The target was Endoglucanase-1 from Aspergillus aculeatus.

Its sequence: QQAQLCDQYATYTGGVYTINNNLWGKDAGSGSQCTTVNSASSAGTSWSTKWNWSGGENSVKSYANSGLTFNKKLVSQISQIPTTARWSYDNTGIRADVAYDLFTAADINHVTWSGDYELMIWLARYGGVQPIGSQIATATVDGQTWELWYGANGSQKTYSFVAPTPITSFQGDVNDFFKYLTQNHGFPASSQYLITLQFGTEPFTGGPATLSVSNWSASVQ

The starting minibinder: MKKNLTKEEADKAKKAFSKAMDAWQKKIREPRKPGDEEEYERLKKAFDKAARYLEDNYLGFGR

Here is the predicted structure of the unmutated complex.
């Protein structure tokens, strides 16, 4: 199956997965982006997004992504979140990240576009782009070292785990990042529902560039 | 259950949503200044309200 998503908030649904163009920040610069869906089924997703963005050097233009639809659970009640991400960029002379983006909230009915907490896992950063906030620690999760960044802006607190070098083939358990935050940074796992789980790319500037996701999958158990 | 908005209604709601998102996210990325906490709260609340409307009313709206 193939679809091409060029409208700002265009979406495709295949089973428990969505694929989203999500050009939420496009007005901060100039350019364009389309996302192509190759497959989305119980076996996972395959997709790509081609973009070119200028202006707004420190503004994210989009978050083209694949996301999981799942039964929302308190983080403390989750046993594991197994996930696989295999991807490549054909142009790394860009300013962008490749990252998971998750939200939690005390209200199970919270909108899915924001949360009380945001967890990001940056598998790559190109061109020195920075997460929200500042680095507060170096964290070890499942034997891998990450920079841990933290920022609070009003009622949303963002934690970002940033790989020191790109990880183009990732297999892991996202719940171990929540366990790290619970154990070391006071994350209130017993009162926060996981509401959003997505994987994609945040371009700042550059291109033309294509992120190709040969396989992304996840589940919340 | 979600309702389907007309194309005109959906386009208008998406523009309002994008404006709220842009204002909030732009503020987050600017250097923090004294007194900004109230503005962050106001912008996030406005964004959440716009997001709620689209999530509740438009099947073709994707994050």

Every structure and binding effect described here was computed, not measured.

## Variant 1: R32V and K44N

According to the prediction, R32V with K44N made the binder worse at holding the target. The binder's loop residue Arg32 had hydrogen-bonded to target Asn153 and the Ala152 backbone, which a valine side chain cannot do. On the binder's second helix, Asn44 gave up lysine's packing against target Gln156. Either shortening could have mattered, and neither was kept.

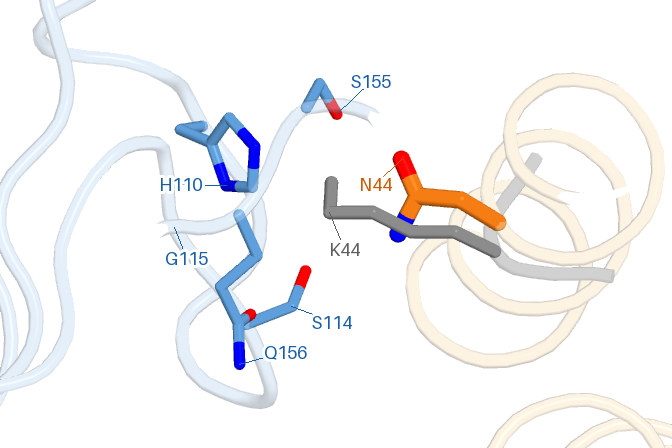
K44N near target Ser114, Ser155 and Gln156, with the old side chain gray, the new one orange and target residues blue. Here and below, any dashes link polar atoms that lie close in one sampled model; some don't hold up in repeat predictions, and the text doesn't count them.

## Variant 2: Y40N

Following Y40N, predicted binding was essentially unaltered. Tyr40, on the binder's second helix, had rested against target Asn153, which the smaller asparagine only grazed. Binder Trp24 gained hydrogen bonds to that same residue, perhaps compensating. The starting design stayed in place.

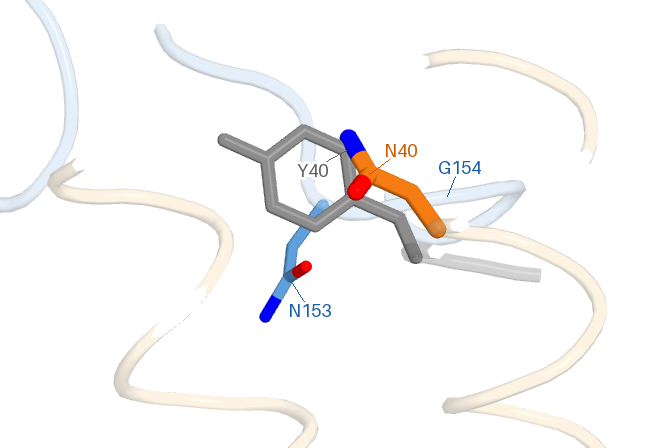
Y40N beside target Asn153 and Gly154.

## Variant 3: F17Y and R52M

With F17Y and R52M, modelled affinity was lower than that of the starting design. On the binder's first helix, Tyr17 met target Tyr9 and Trp113 as phenylalanine had. On the second, Met52 still touched target Val111 but lacked arginine's hydrogen bond to the Asn109 backbone. The cost might have come from that lost bond or from placing a hydroxyl among aromatic rings. Both mutations were dropped.

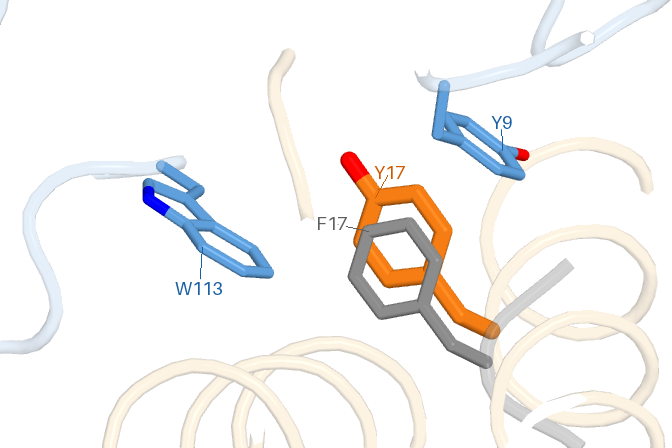
F17Y with target Tyr9 and Trp113.

## Variant 4: F61Y

The F61Y variant showed reduced predicted binding and was set aside. This binder loop position also faced target Tyr9 and Trp113, and either ring contacted both. The only chemical change was a hydroxyl, so it may have been awkward to bury or may have nudged the binder. Indeed, the backbone of binder Arg63 lost a hydrogen bond to target Asn65.

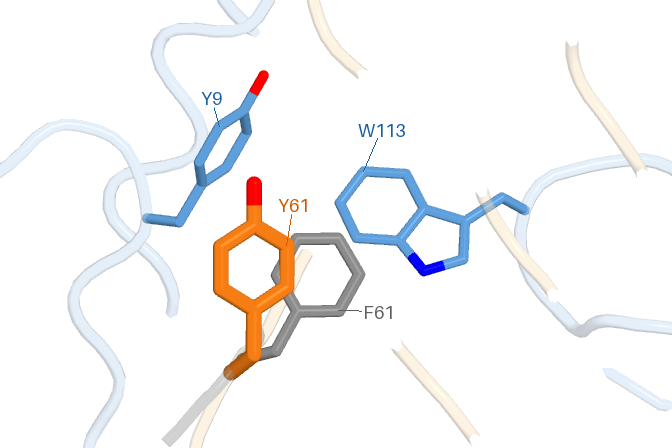
F61Y with target Tyr9 and Trp113.

## Variant 5: D48E and R52W

By the computed ranking, D48E with R52W left the binder no better or worse at holding the target. On its second helix, Glu48 preserved aspartate's hydrogen bond to target Ser114, while Trp52 stayed against target Val111 without arginine's bond to the Asn109 backbone. That bond therefore looked dispensable, at least in this pairing. Neither mutation was carried forward.

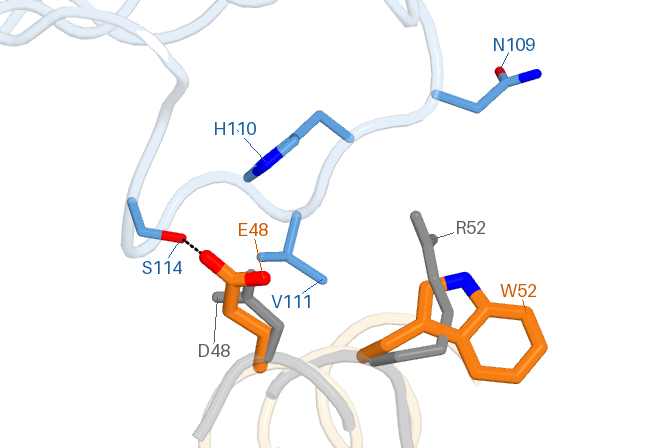
D48E and R52W near target Asn109, Val111 and Ser114.

## Variant 6: M21H

Following M21H, predicted binding was slightly enhanced. Met21, on the binder's first helix, had lain against target Trp24 and Trp113, whereas histidine touched only the former in this model. A flat, partly polar ring might suit that tryptophan, but the contacts did not explain the gain. This became the best design so far.

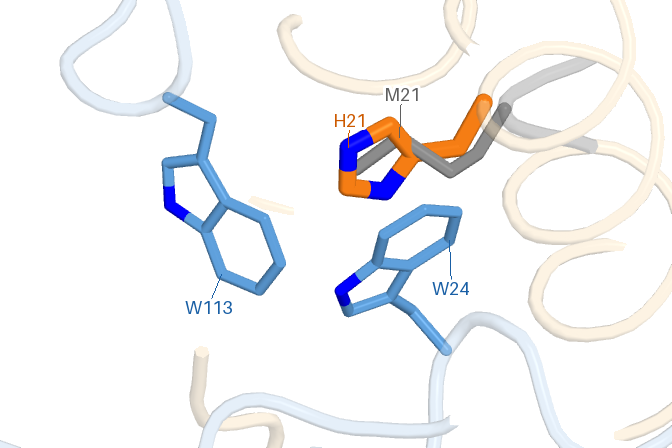
M21H with target Trp24 and Trp113.

## Variant 7: H21M and Y40S

With H21M and Y40S, expected affinity was about the same as that of the best design so far. The restored methionine regained target Trp113, and binder Ser40 added hydrogen bonds to target Asn153, where tyrosine had only packed. Bonds from binder Arg32 and Glu37 to the target backbone disappeared, so small effects may have cancelled. The binder kept His21 and Tyr40.

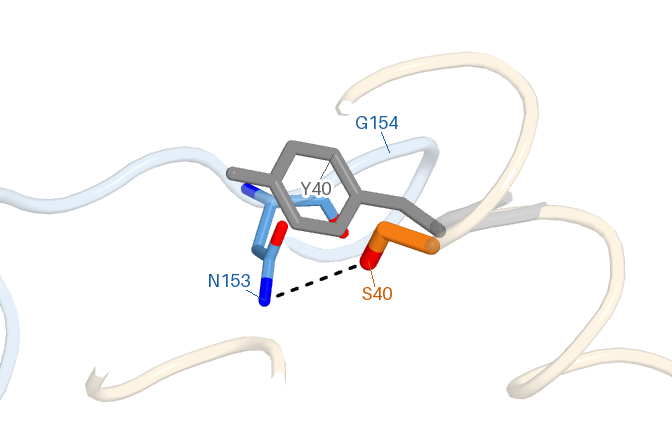
Y40S beside target Asn153 and Gly154.

## Variant 8: E41Y

The E41Y variant showed roughly unchanged binding in the prediction and was not retained. On the binder's second helix, tyrosine lay along target Gly154 and Ser155 as glutamate had, but without the hydrogen bonds to Ser155. Binder Lys44 picked up a bond to that serine, possibly filling the gap.

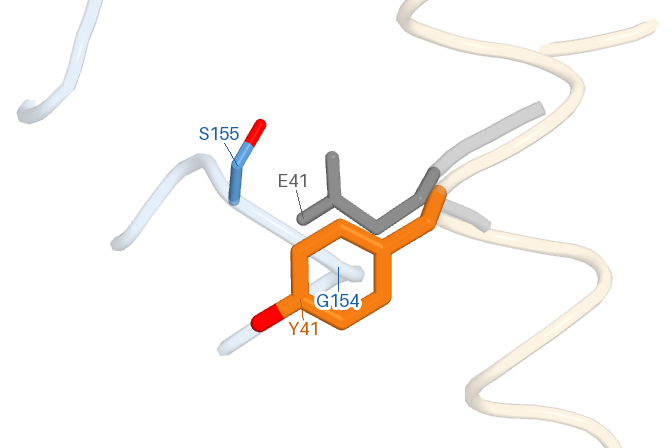
E41Y beside target Gly154 and Ser155.

## Variant 9: Y40Q

According to the prediction, Y40Q made the binder neither better nor worse at holding the target. Glutamine maintained the packing against target Asn153 and hydrogen-bonded to the Gly154 backbone, while binder Glu37 lost its own bond there. It looked like an even trade, and tyrosine stayed.

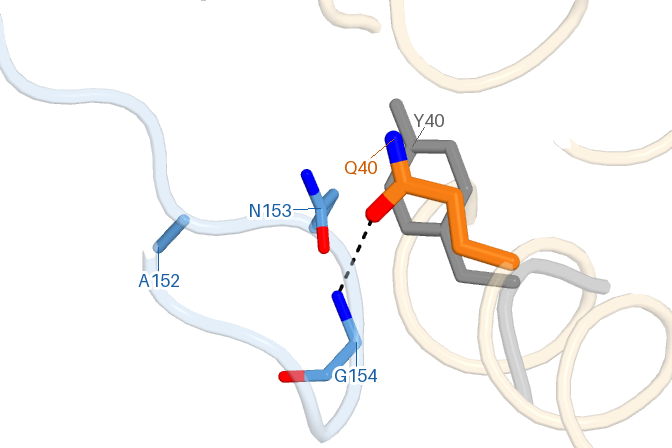
Y40Q near target Ala152, Asn153 and Gly154.

## Variant 10: W24Q and R32S

Following W24Q and R32S, computed binding was greatly reduced. The binder's own Trp24, on its first helix, had covered target Ser114 and Gln156, but glutamine found no lasting partner. In the binder's loop, Ser32 lost arginine's hydrogen bond to the target's Ala152 backbone, and nearby binder Arg29 let go of target Gln130 and Phe204. Removing two large side chains probably loosened this whole region, though their shares could not be separated. Both mutations were discarded.

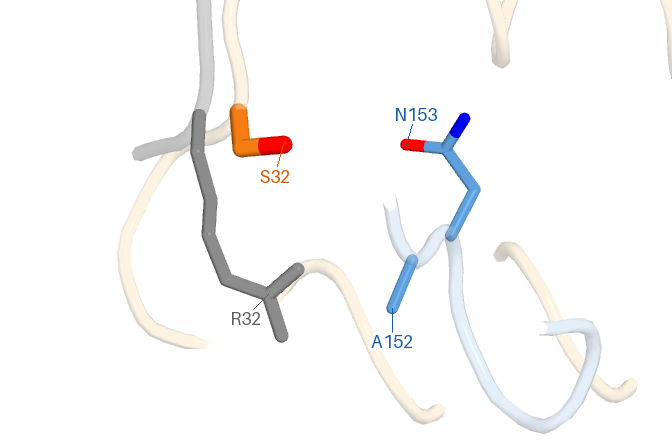
R32S near target Ala152 and Asn153.

## Variant 11: H21I and E55L

The variant with H21I and E55L had lower modelled affinity than the best design so far and was not kept. Binder Ile21 reached both target Trp24 and Trp113. On the second helix, binder Glu55 had spanned target Val111 through Trp113, hydrogen-bonding to the backbone and side chain of Thr112, whereas leucine touched only Val111. Losing those polar bonds was a plausible cause, though E55L was never tested alone.

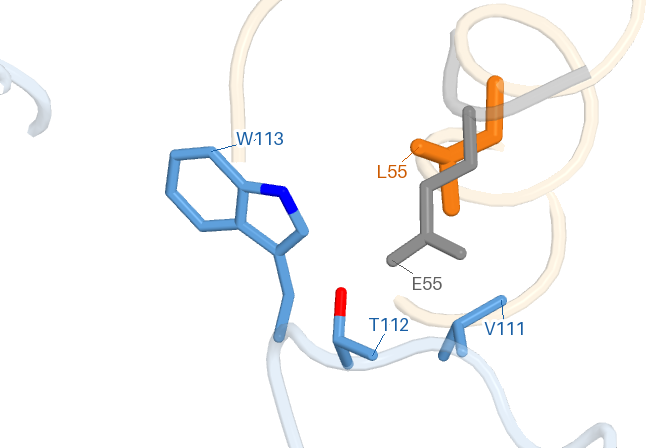
E55L with target Val111, Thr112 and Trp113.

## Variant 12: D22L and K44F

The variant carrying D22L and K44F showed improved predicted binding. On the binder's first helix, Asp22 had hardly reached the target, but leucine settled against target Asp27 and Ala28 and removed a negative charge near that aspartate. On the second helix, Phe44 extended lysine's contact with target Gln156 to Ser114 and Ser155. Broader nonpolar packing at either site could have helped, and both mutations joined His21 in the best design so far.

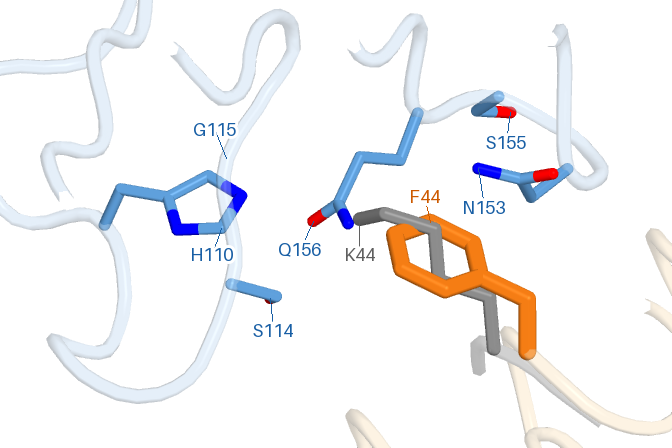
K44F near target Ser114, Ser155 and Gln156.

## Variant 13: Y40I and R63Q

In the prediction, Y40I with R63Q left the binder's hold about the same. Binder Ile40 leaned on target Asn153, which tyrosine by now only brushed. At the binder's last position, glutamine gave up arginine's salt bridge to target Asp101 and its contact with Phe103, but stayed against Trp113 and Gln198. Binder Phe61 also lost its aromatic partners. Gains and losses may have balanced, and the pair was not adopted.

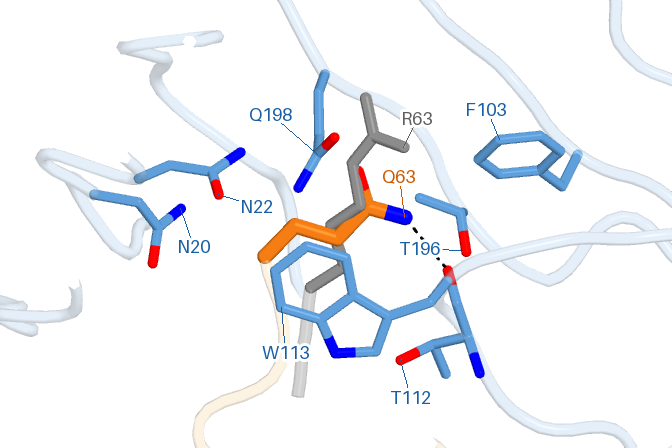
R63Q among target Phe103, Thr112, Trp113 and Gln198.

## Variant 14: L59P and R63Q

Following L59P and R63Q, computed binding was slightly enhanced. Binder Gln63 again lacked the salt bridge but bonded to target Thr112 and Gln198. Neither leucine nor proline at binder position 59 made lasting target contact. This time, binder Phe61 held its packing and added a backbone hydrogen bond to target Trp113. Proline may have steadied the loop, although it was not tested alone. Both mutations were carried forward.

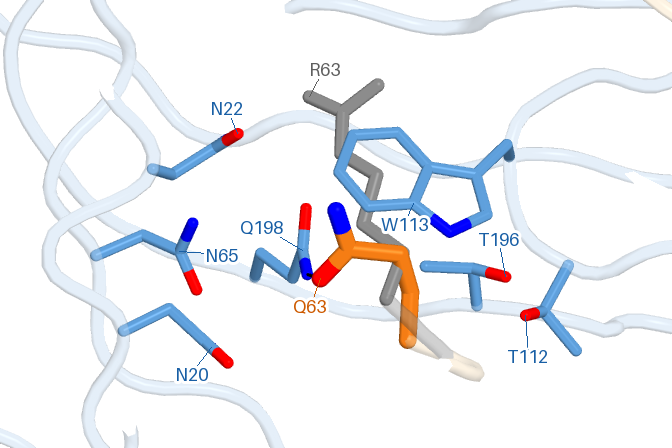
R63Q among target Thr112, Trp113, Thr196 and Gln198.

## Variant 15: A51M and Q63H

With A51M and Q63H, expected affinity fell below that of the best design so far. Met51, on the binder's second helix, touched target Val111 and Trp113 just as alanine had. Binder His63 lost glutamine's contacts with target Thr112, Trp113 and Gln198, and its backbone bonded to target Thr11 instead. Either methionine's bulk or histidine's ring may have displaced the binder's tail, and neither was kept.

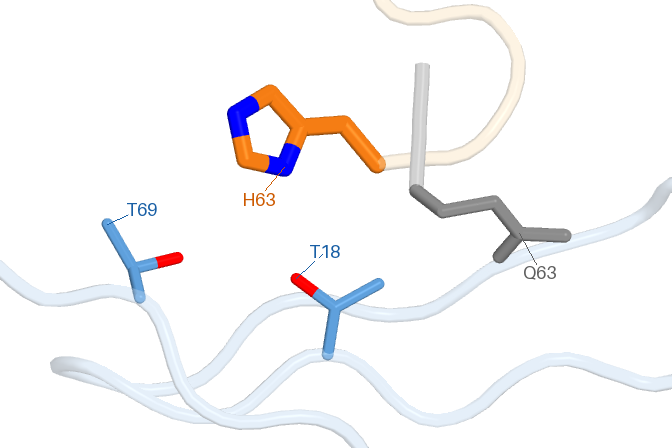
Q63H near target Thr18 and Thr69, with the old binder laid onto the new pose.

## The final design

The best design overall was variant 14, carrying M21H, D22L, K44F, L59P and R63Q. It was predicted to bind far better than the start, with a confidently modelled interface.

Its sequence: MKKNLTKEEADKAKKAFSKAHLAWQKKIREPRKPGDEEEYERLFKAFDKAARYLEDNYPGFGQ

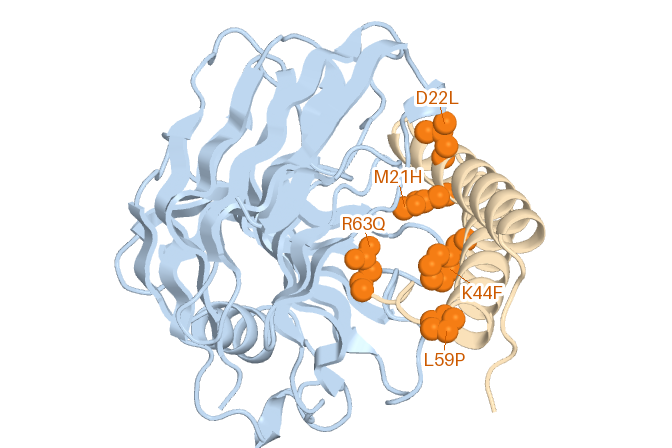
The final complex, with the target pale blue, the binder pale orange and side chains that differ from the start as orange spheres.

So what did this target want from a binder? Around target Tyr9, Val111 and Trp113, the predictions favored a nonpolar patch, formed by binder Phe17, Phe47, Ala51 and Phe61. Polar groups bordered it: binder Asp48 bonded to target Ser114, Glu55 to target Thr112, and Gln63 to target Gln198. The salt bridge to target Asp101 appeared optional.

Along the target's Ala152 to Gln156 stretch, the predictions favored large binder side chains, with tryptophan at 24, arginine at 32 and phenylalanine at 44. That phenylalanine arrived together with Leu22, which covered target Asp27 and Ala28. Histidine at binder position 21, against target Trp24, had a slight edge, while positions 40 and 41 tolerated change.

As for what to avoid, the clearest predicted case was tyrosine at binder position 61. Paired mutations also argued, less directly, against tyrosine at 17, shorter side chains at 24, 32 and 44, leucine at 55, and methionine at 51 combined with histidine at 63.